Engineer: The target is an RNase H type-1 domain-containing protein from Gossypium: MSSKWLPPERAVVKINFDATFKQNLHQSCSSFVIRNDLGLVMGSGLILNSNVADAFSSEALACLQTLTFAKEMGLS

The starting nanobody, numbered sequentially along its chain, is: QVQLQESGGGLVQAGGSLRLSCAASGSTSSIAGMGWYRQAPGKEREFVATITRSGIAIYADSVKGRFTISRDNAKNTVYLQMNSLKPEDTAVYYCAVILRRRSGSSLEPDYWGQGTQVTVSS

The two are predicted to dock like this:
Amino acid sequence: MSSKWLPPERAVVKINFDATFKQNLHQSCSSFVIRNDLGLVMGSGLILNSNVADAFSSEALACLQTLTFAKEMGLS
Amino acid sequence: QVQLQESGGGLVQAGGSLRLSCAASGSTSSIAGMGWYRQAPGKEREFVATITRSGIAIYADSVKGRFTISRDNAKNTVYLQMNSLKPEDTAVYYCAVILRRRSGSSLEPDYWGQGTQVTVSS
Repeated sequence: MSSKWLPPERAVVKINFDATFKQNLHQSCSSFVIRNDLGLVMGSGLILNSNVADAFSSEALACLQTLTFAKEMGLS
Repeated sequence: QVQLQESGGGLVQAGGSLRLSCAASGSTSSIAGMGWYRQAPGKEREFVATITRSGIAIYADSVKGRFTISRDNAKNTVYLQMNSLKPEDTAVYYCAVILRRRSGSSLEPDYWGQGTQVTVSS
């Protein structure tokens, strides 16, 4: 019978975000990528947003959503 | 201080769907994130999905587009809707919670459930 050492889960170090905007639809898509301290992707998410006025609003919304995630999860 | 009870696992044919539930009890006011991990025989436990109190969700690439995480904050319950299941999704699925933290750089769960078996046959 053999056993295998499993490393601890890597700490989350960085969250990157981006936004895309469809002016005709007043919609945006916020995307996030979460990376560990080795730069490897741990996971990602997408949020579809409606009633978005312009491209500036779409960037601000994605930023707010990222900061909200970081605050809720205790990431600094 | 937090107890987690998973349900909804079982045997399903490939292409099928299952919905997992996990109810949290005890000191639930401090829960920030709720999520799911899985462990197949002979493999490391791997991240599946997590969702914050405000509803922001992240997924592992292997399940994105097929699985949807949601939560009911009033019931302190998290759900995992698993669609288009594949034999590779066969694993024990563990509910996990992350407590509110003042600061840090880790998404390591603070509490784990006992797990529920999901078996996908071809």

Analyst: All structures and binding effects here are computed predictions, not laboratory measurements.

Engineer: What does Gly33→Ser/Ile58→Pro/Tyr59→Gly do to the nanobody?

Analyst: Predicted affinity rises sharply, making this the current lead. In CDR1, Ser33 packs against target Met73, which glycine only grazed. In CDR2, Pro58 keeps target Phe69 but trades Ile34 and Ser44 for Phe32 and Gly45, while position 59's backbone hydrogen bond moves from target Ser44 to Leu46. The shifted pose may suit that strand better, though no replacement can be credited alone.

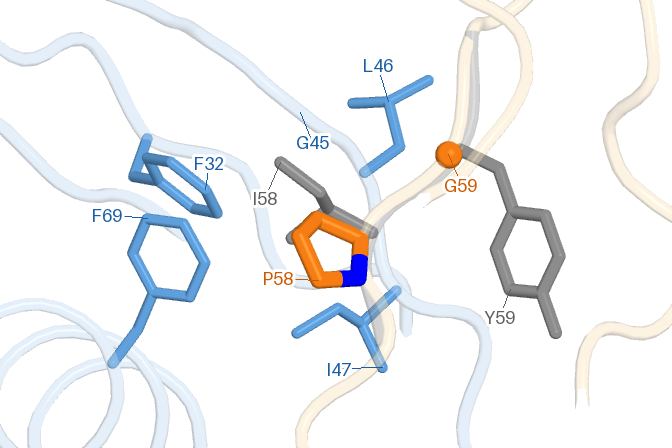
Ile58→Pro/Tyr59→Gly near target Phe32, Gly45, Leu46 and Phe69, with the old binder overlaid on the new pose, old side chains gray, new ones orange and target residues blue. Only one of the repeated predictions is pictured each time, with dashes for its possible hydrogen bonds; some don't hold up in repeat predictions, and the text doesn't count them.

Engineer: And Thr50→Ser/Arg53→Lys/Ser105→Leu?

Analyst: It ranks far lower. Leu105 in CDR3 gains packing with target Val12 and Val13, but binder Arg101 loses target Leu75, and position 50 loses its light touch on Phe69. The new hydrophobic contact may pull CDR3 out of place.

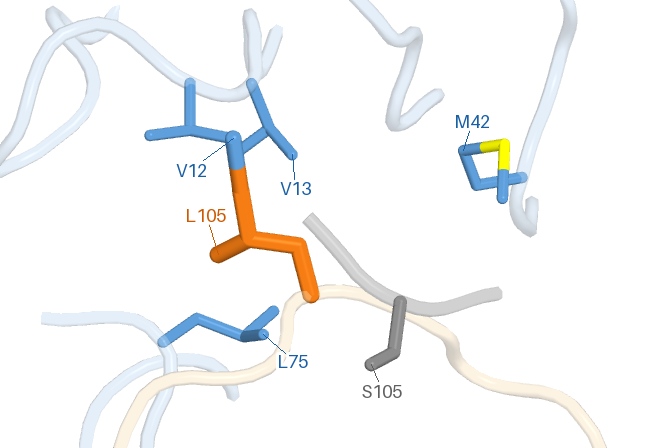
Ser105→Leu beside target Val12, Val13, Met42 and Leu75.

Engineer: How does Ser33→Trp/Gly104→Tyr fare?

Analyst: Predicted binding is much weaker, with no reliable pose. Tryptophan may be too bulky where Ser33 meets target Met73. Gly104 had no steady contact, but tyrosine could restrict its loop.

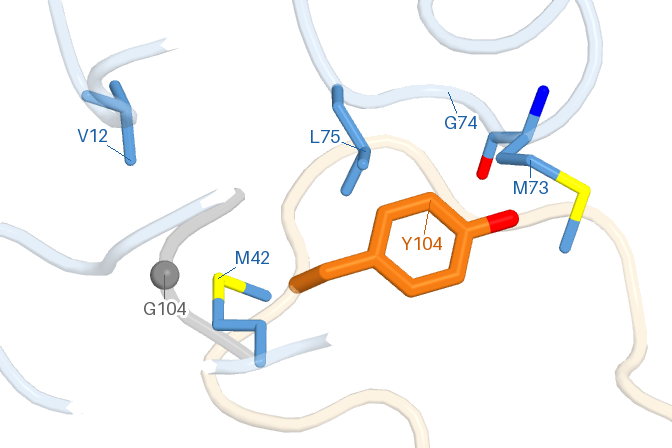
Gly104→Tyr on the earlier pose, near target Val12, Met42 and Met73.

Engineer: What about Pro58→Phe/Ser103→Ile/Leu107→Met?

Analyst: Predicted affinity falls steeply, and the binder's placement becomes uncertain. Compact Pro58 sat against target Phe32, Gly45 and Phe69, where a large ring may not fit. Leu107's packing on target Met42, Met73 and Leu75 is also at stake, so the cause is unclear.

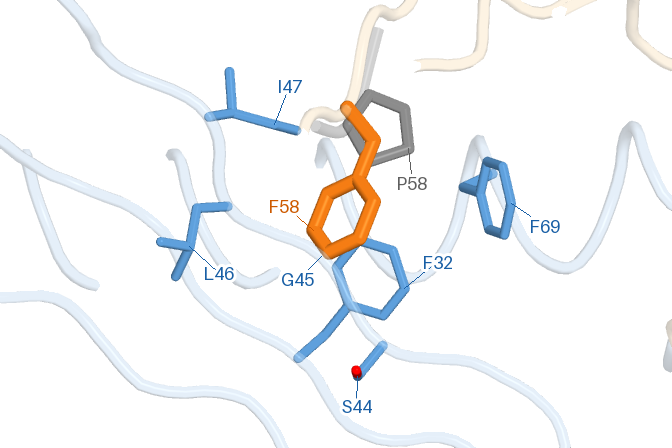
Pro58→Phe on the earlier pose, near target Phe32, Gly45 and Phe69.

Engineer: What happens with Ser54→Arg/Ile56→Met?

Analyst: This variant ranks lower. Arg54 forms a salt bridge with target Glu72, replacing serine's two hydrogen bonds. Met56 keeps target Phe69 and gains Glu72 but loses Gln65 and Thr68. The pose shifts and binder Gly59 loses its bond to target Leu46, so the charge pair apparently fails to repay the losses.

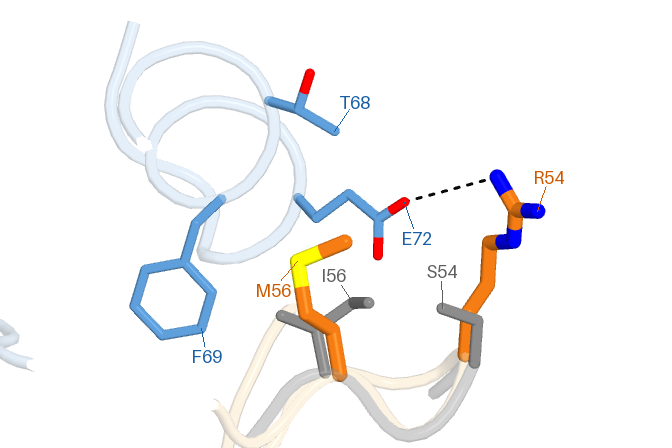
Ser54→Arg/Ile56→Met near target Thr68, Phe69 and Glu72, with the old binder overlaid on the new pose.

Engineer: And Arg101→Met/Gly104→Phe, both in CDR3?

Analyst: The pair is predicted to weaken binding. Met101 retains the backbone bond to target Met73 and packing on Leu75, but loses Gly74. Phe104 reaches target Ala11, and binder Leu107 gains a backbone bond to Met42. These contacts don't readily explain the decline.

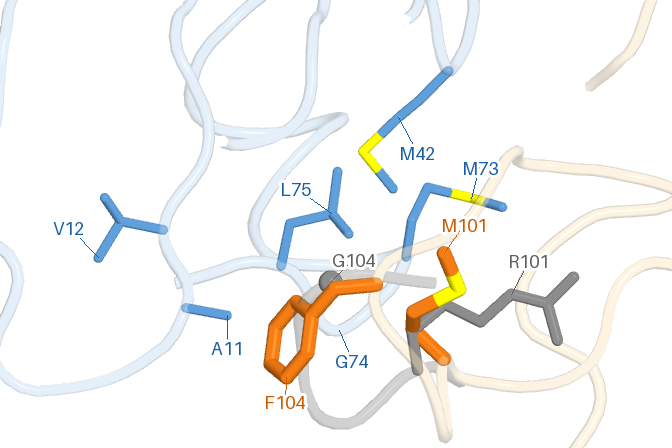
Arg101→Met/Gly104→Phe near target Ala11, Met73, Gly74 and Leu75.

Engineer: Where does Ser54→Arg/Ser106→Tyr/Leu107→Phe land?

Analyst: Far lower in the ranking, without a dependable pose. Serine's bonding to target Glu72 is given up again, and two aromatic rings may crowd target Met42, which Ser106 brushed and Leu107 packed against.

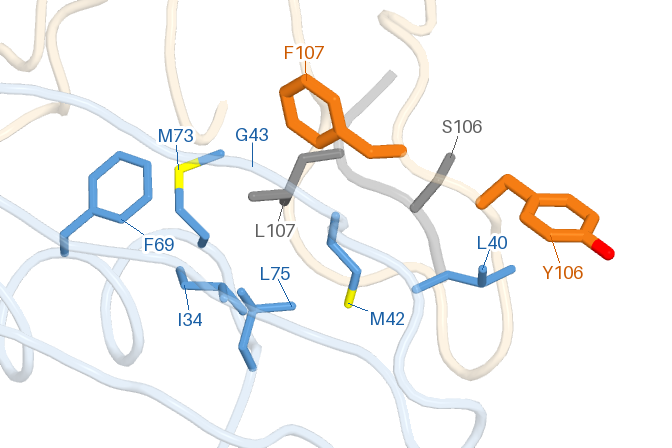
Ser106→Tyr/Leu107→Phe on the earlier pose, near target Leu40, Met42, Met73 and Leu75.

Engineer: What comes of Ile98→Thr/Arg100→Lys?

Analyst: Predicted affinity rises, and this becomes the current lead. In CDR3, the smaller Thr98 still packs on target Met73. Lys100 settles against target Gly74, whereas arginine only skimmed Glu72, Met73 and Gly74. Slimmer side chains may fit the helix's end better.

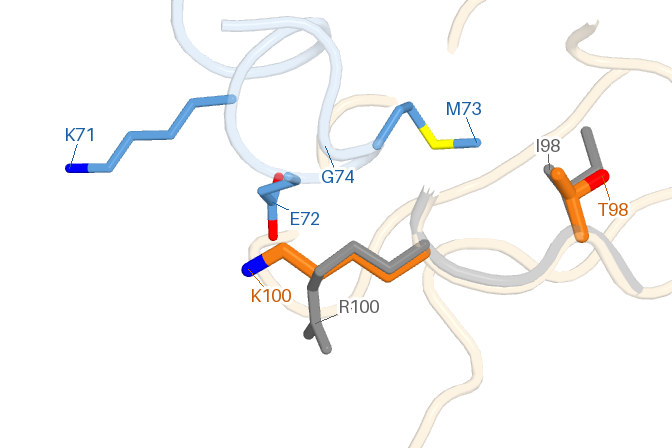
Ile98→Thr/Arg100→Lys beside target Glu72, Met73 and Gly74.

Engineer: How about Ser33→Leu/Ser54→Arg?

Analyst: Predicted binding is far weaker, and no convincing pose emerges. Both serines lay against the target helix, at Met73 and Glu72 respectively, where longer side chains may lack room.

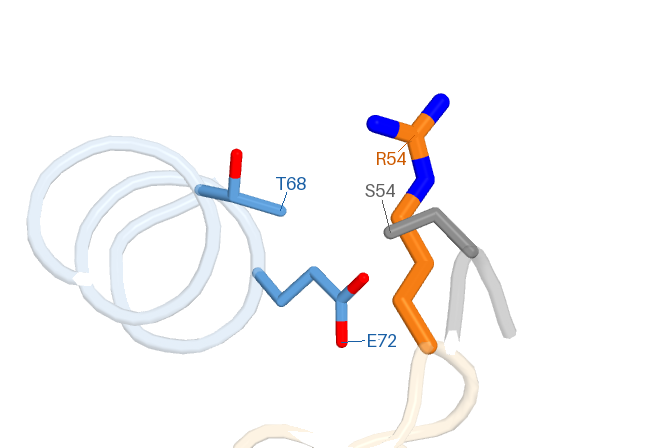
Ser54→Arg beside target Thr68 and Glu72.

Engineer: And Ala57→Ser/Arg101→Ala/Ser103→Asp?

Analyst: It ranks much lower, with the pose unresolved. Ala57 and Ser103 had little or no contact, while Arg101 packed on target Gly74 and Leu75. Alanine could keep the backbone bond to Met73, but probably not that packing.

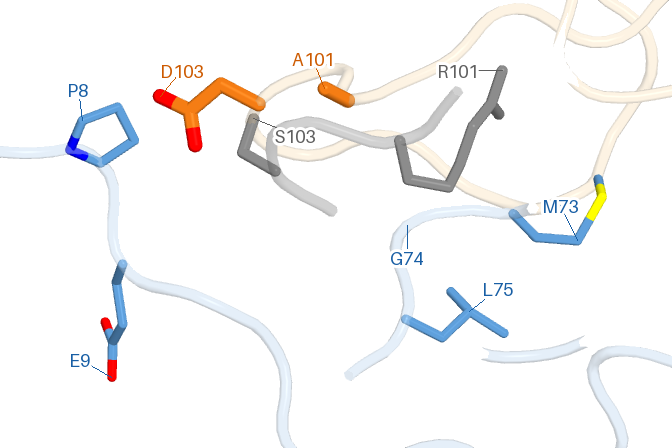
Arg101→Ala/Ser103→Asp on the earlier pose, near target Glu9, Met73, Gly74 and Leu75.

Engineer: What does Arg53→Lys/Leu107→Lys do?

Analyst: Predicted affinity is about unchanged, so the current lead stays. Position 53 still only grazes target Glu72. Lys107 leaves leucine's partners, target Met42, Phe69, Met73 and Leu75, for Leu40 and Val41, suggesting that the hydrophobic contact is replaceable.

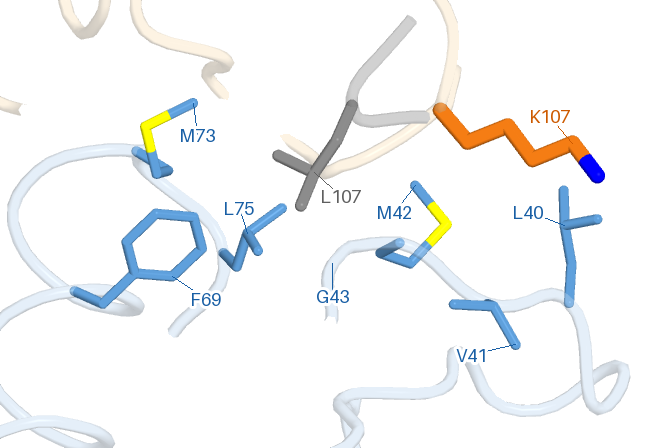
Leu107→Lys near target Leu40, Val41, Met42 and Met73.

Engineer: What about Ile56→Tyr/Ser105→Thr?

Analyst: Predicted affinity drops heavily, and the docking is uncertain. Ser105 was marginal, but Ile56 rested on Gln65, Thr68 and Phe69 of the target helix. Tyrosine may be too long for that spot.

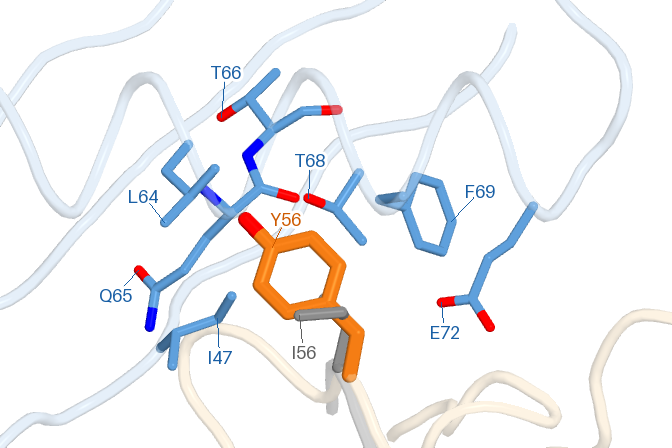
Ile56→Tyr on the earlier pose, near target Gln65, Thr68 and Phe69.

Engineer: And Ser54→Gly/Lys100→Leu?

Analyst: They are predicted to weaken binding greatly, leaving no trustworthy pose. Glycine removes the hydroxyl that bonded to target Glu72, and leucine replaces a flexible, charged side chain at target Gly74. Either could matter.

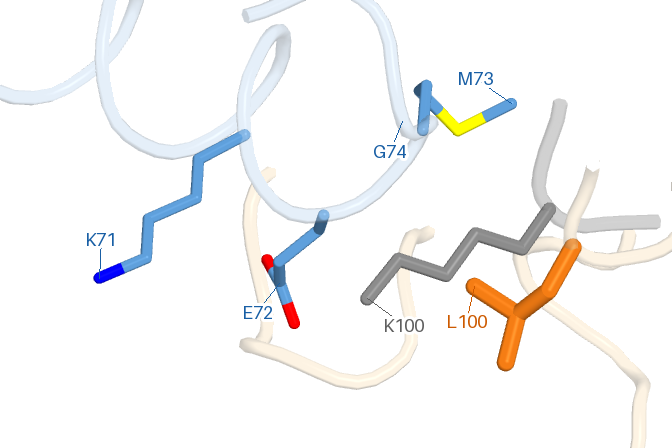
Lys100→Leu on the earlier pose, near target Glu72, Met73 and Gly74.

Engineer: How does Pro58→Ile/Gly104→Ser compare?

Analyst: It ranks far below the current lead and has no settled pose. Isoleucine was the starting residue, but the shifted arrangement against target Phe32, Gly45 and Phe69 may depend on proline's rigid ring. Losing Gly104's flexibility could also contribute.

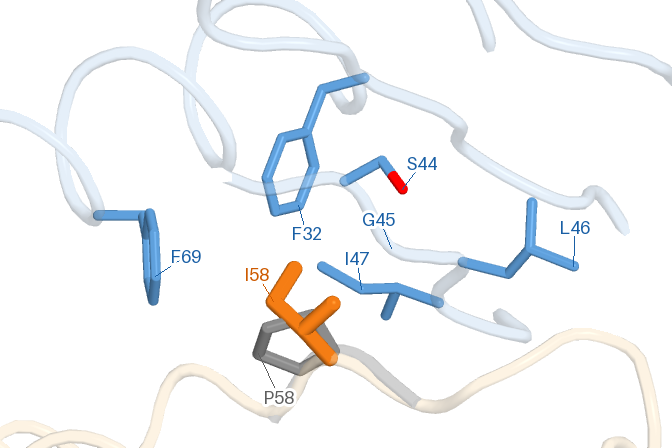
Pro58→Ile on the earlier pose, near target Phe32, Gly45 and Phe69.

Engineer: What happens with Thr52→Ser/Pro58→Ile/Lys100→Arg?

Analyst: Predicted affinity is much lower, and the binder cannot be placed reliably. Besides two reversions, this trims Thr52, which packed on target Phe69 and hydrogen-bonded to Glu72. Serine keeps the hydroxyl but lacks a methyl group that may support the packing.

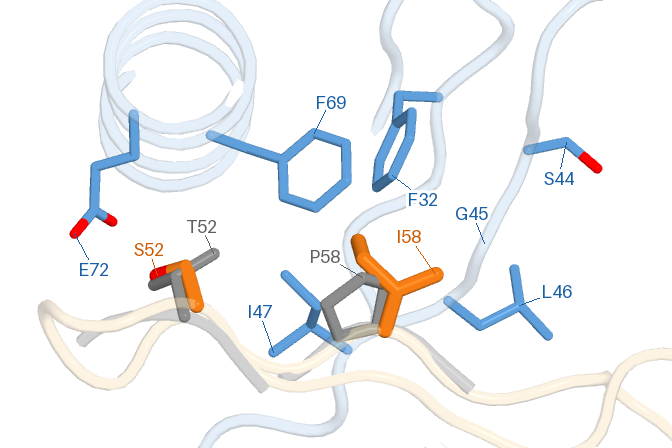
Thr52→Ser/Pro58→Ile on the earlier pose, near target Phe32, Phe69 and Glu72.

Engineer: And Ser54→Phe/Leu99→Gly?

Analyst: Predicted binding is much weaker, with no clear pose. Phenylalanine offers target Glu72 no side-chain hydrogen bond. Leu99 hardly met target Met73, though glycine there might loosen CDR3.

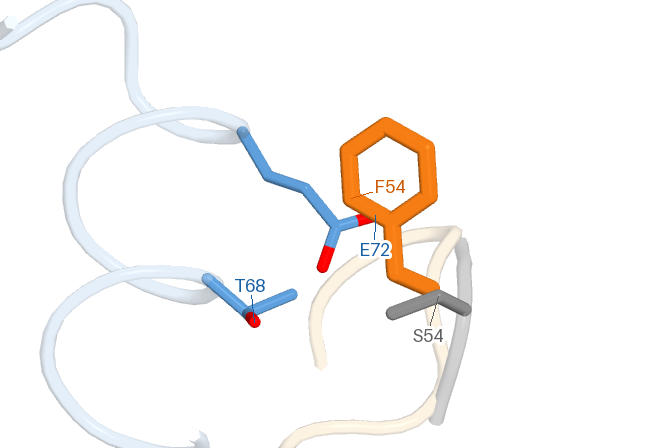
Ser54→Phe on the earlier pose, near target Thr68 and Glu72.

Engineer: What about Ile56→Asn/Leu107→Ile?

Analyst: The variant ranks far lower, its pose uncertain. Polar asparagine probably covers target Thr68 and Phe69 poorly, and isoleucine branches differently from the leucine that lay against target Met42, Met73 and Leu75.

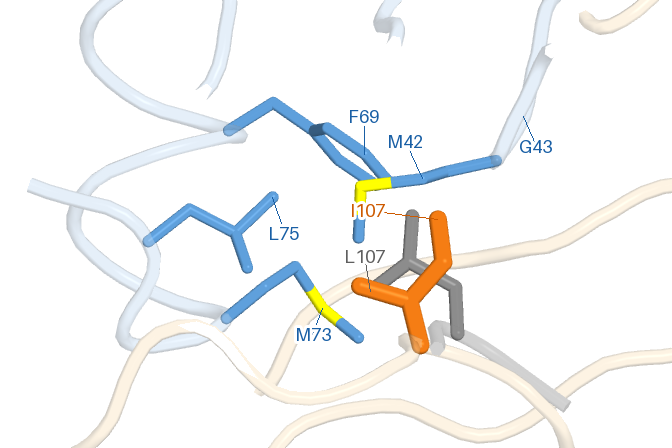
Leu107→Ile on the earlier pose, near target Met42, Phe69, Met73 and Leu75.

Engineer: And Ser105→Asn/Leu107→Asn?

Analyst: Predicted affinity is higher, so this becomes the current lead. Position 105 remains peripheral. Asn107 gives up target Phe69, Met73 and Leu75, but keeps Met42, adds Leu40 and hydrogen-bonds to Val41's backbone. Its amide plausibly suits that exposed backbone, although the two replacements aren't separated.

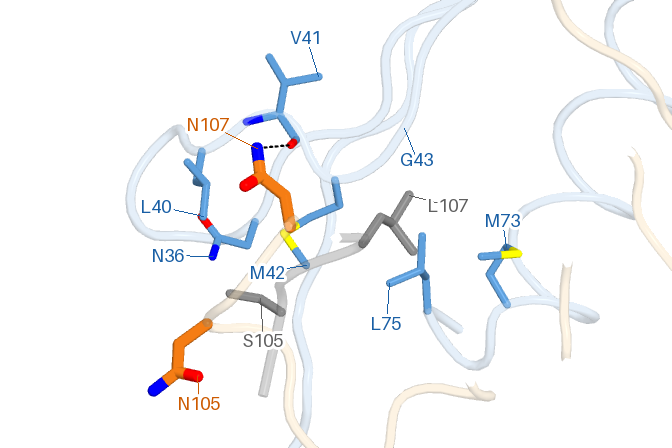
Ser105→Asn/Leu107→Asn near target Asn36, Leu40, Val41 and Met42.

Engineer: Which design is best overall?

Analyst: That one, which ranks far above the start and has a confidently predicted interface. It carries Gly33→Ser/Ile58→Pro/Tyr59→Gly/Ile98→Thr/Arg100→Lys/Ser105→Asn/Leu107→Asn: QVQLQESGGGLVQAGGSLRLSCAASGSTSSIASMGWYRQAPGKEREFVATITRSGIAPGADSVKGRFTISRDNAKNTVYLQMNSLKPEDTAVYYCAVTLKRRSGNSNEPDYWGQGTQVTVSS

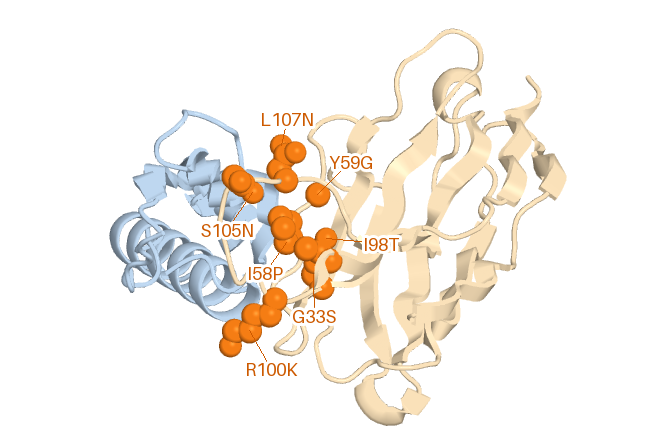
The final complex, with the target pale blue, the binder pale orange and side chains that differ from the start as orange spheres.

Engineer: What does this target want from a binder?

Analyst: The predictions favor compact side chains along its helix: binder Ser33 and Thr98 against target Met73, the hydroxyls of Thr52 and Ser54 at Glu72, and branched, hydrophobic Ile56 on Thr68 and Phe69. At the neighboring strands, they favor Pro58 against target Phe32 and Gly45, with Gly59 bonding to Leu46's backbone. In CDR3, they favor long, basic Lys100 and Arg101 over target Gly74 and Leu75, and polar Asn107 at Val41's backbone.

They disfavor bulk at binder positions 33, 54, 56 and 58, losing Ser54's hydroxyl, and replacing Arg101 or Gly104. Since replacements always come in groups, each preference is an inference.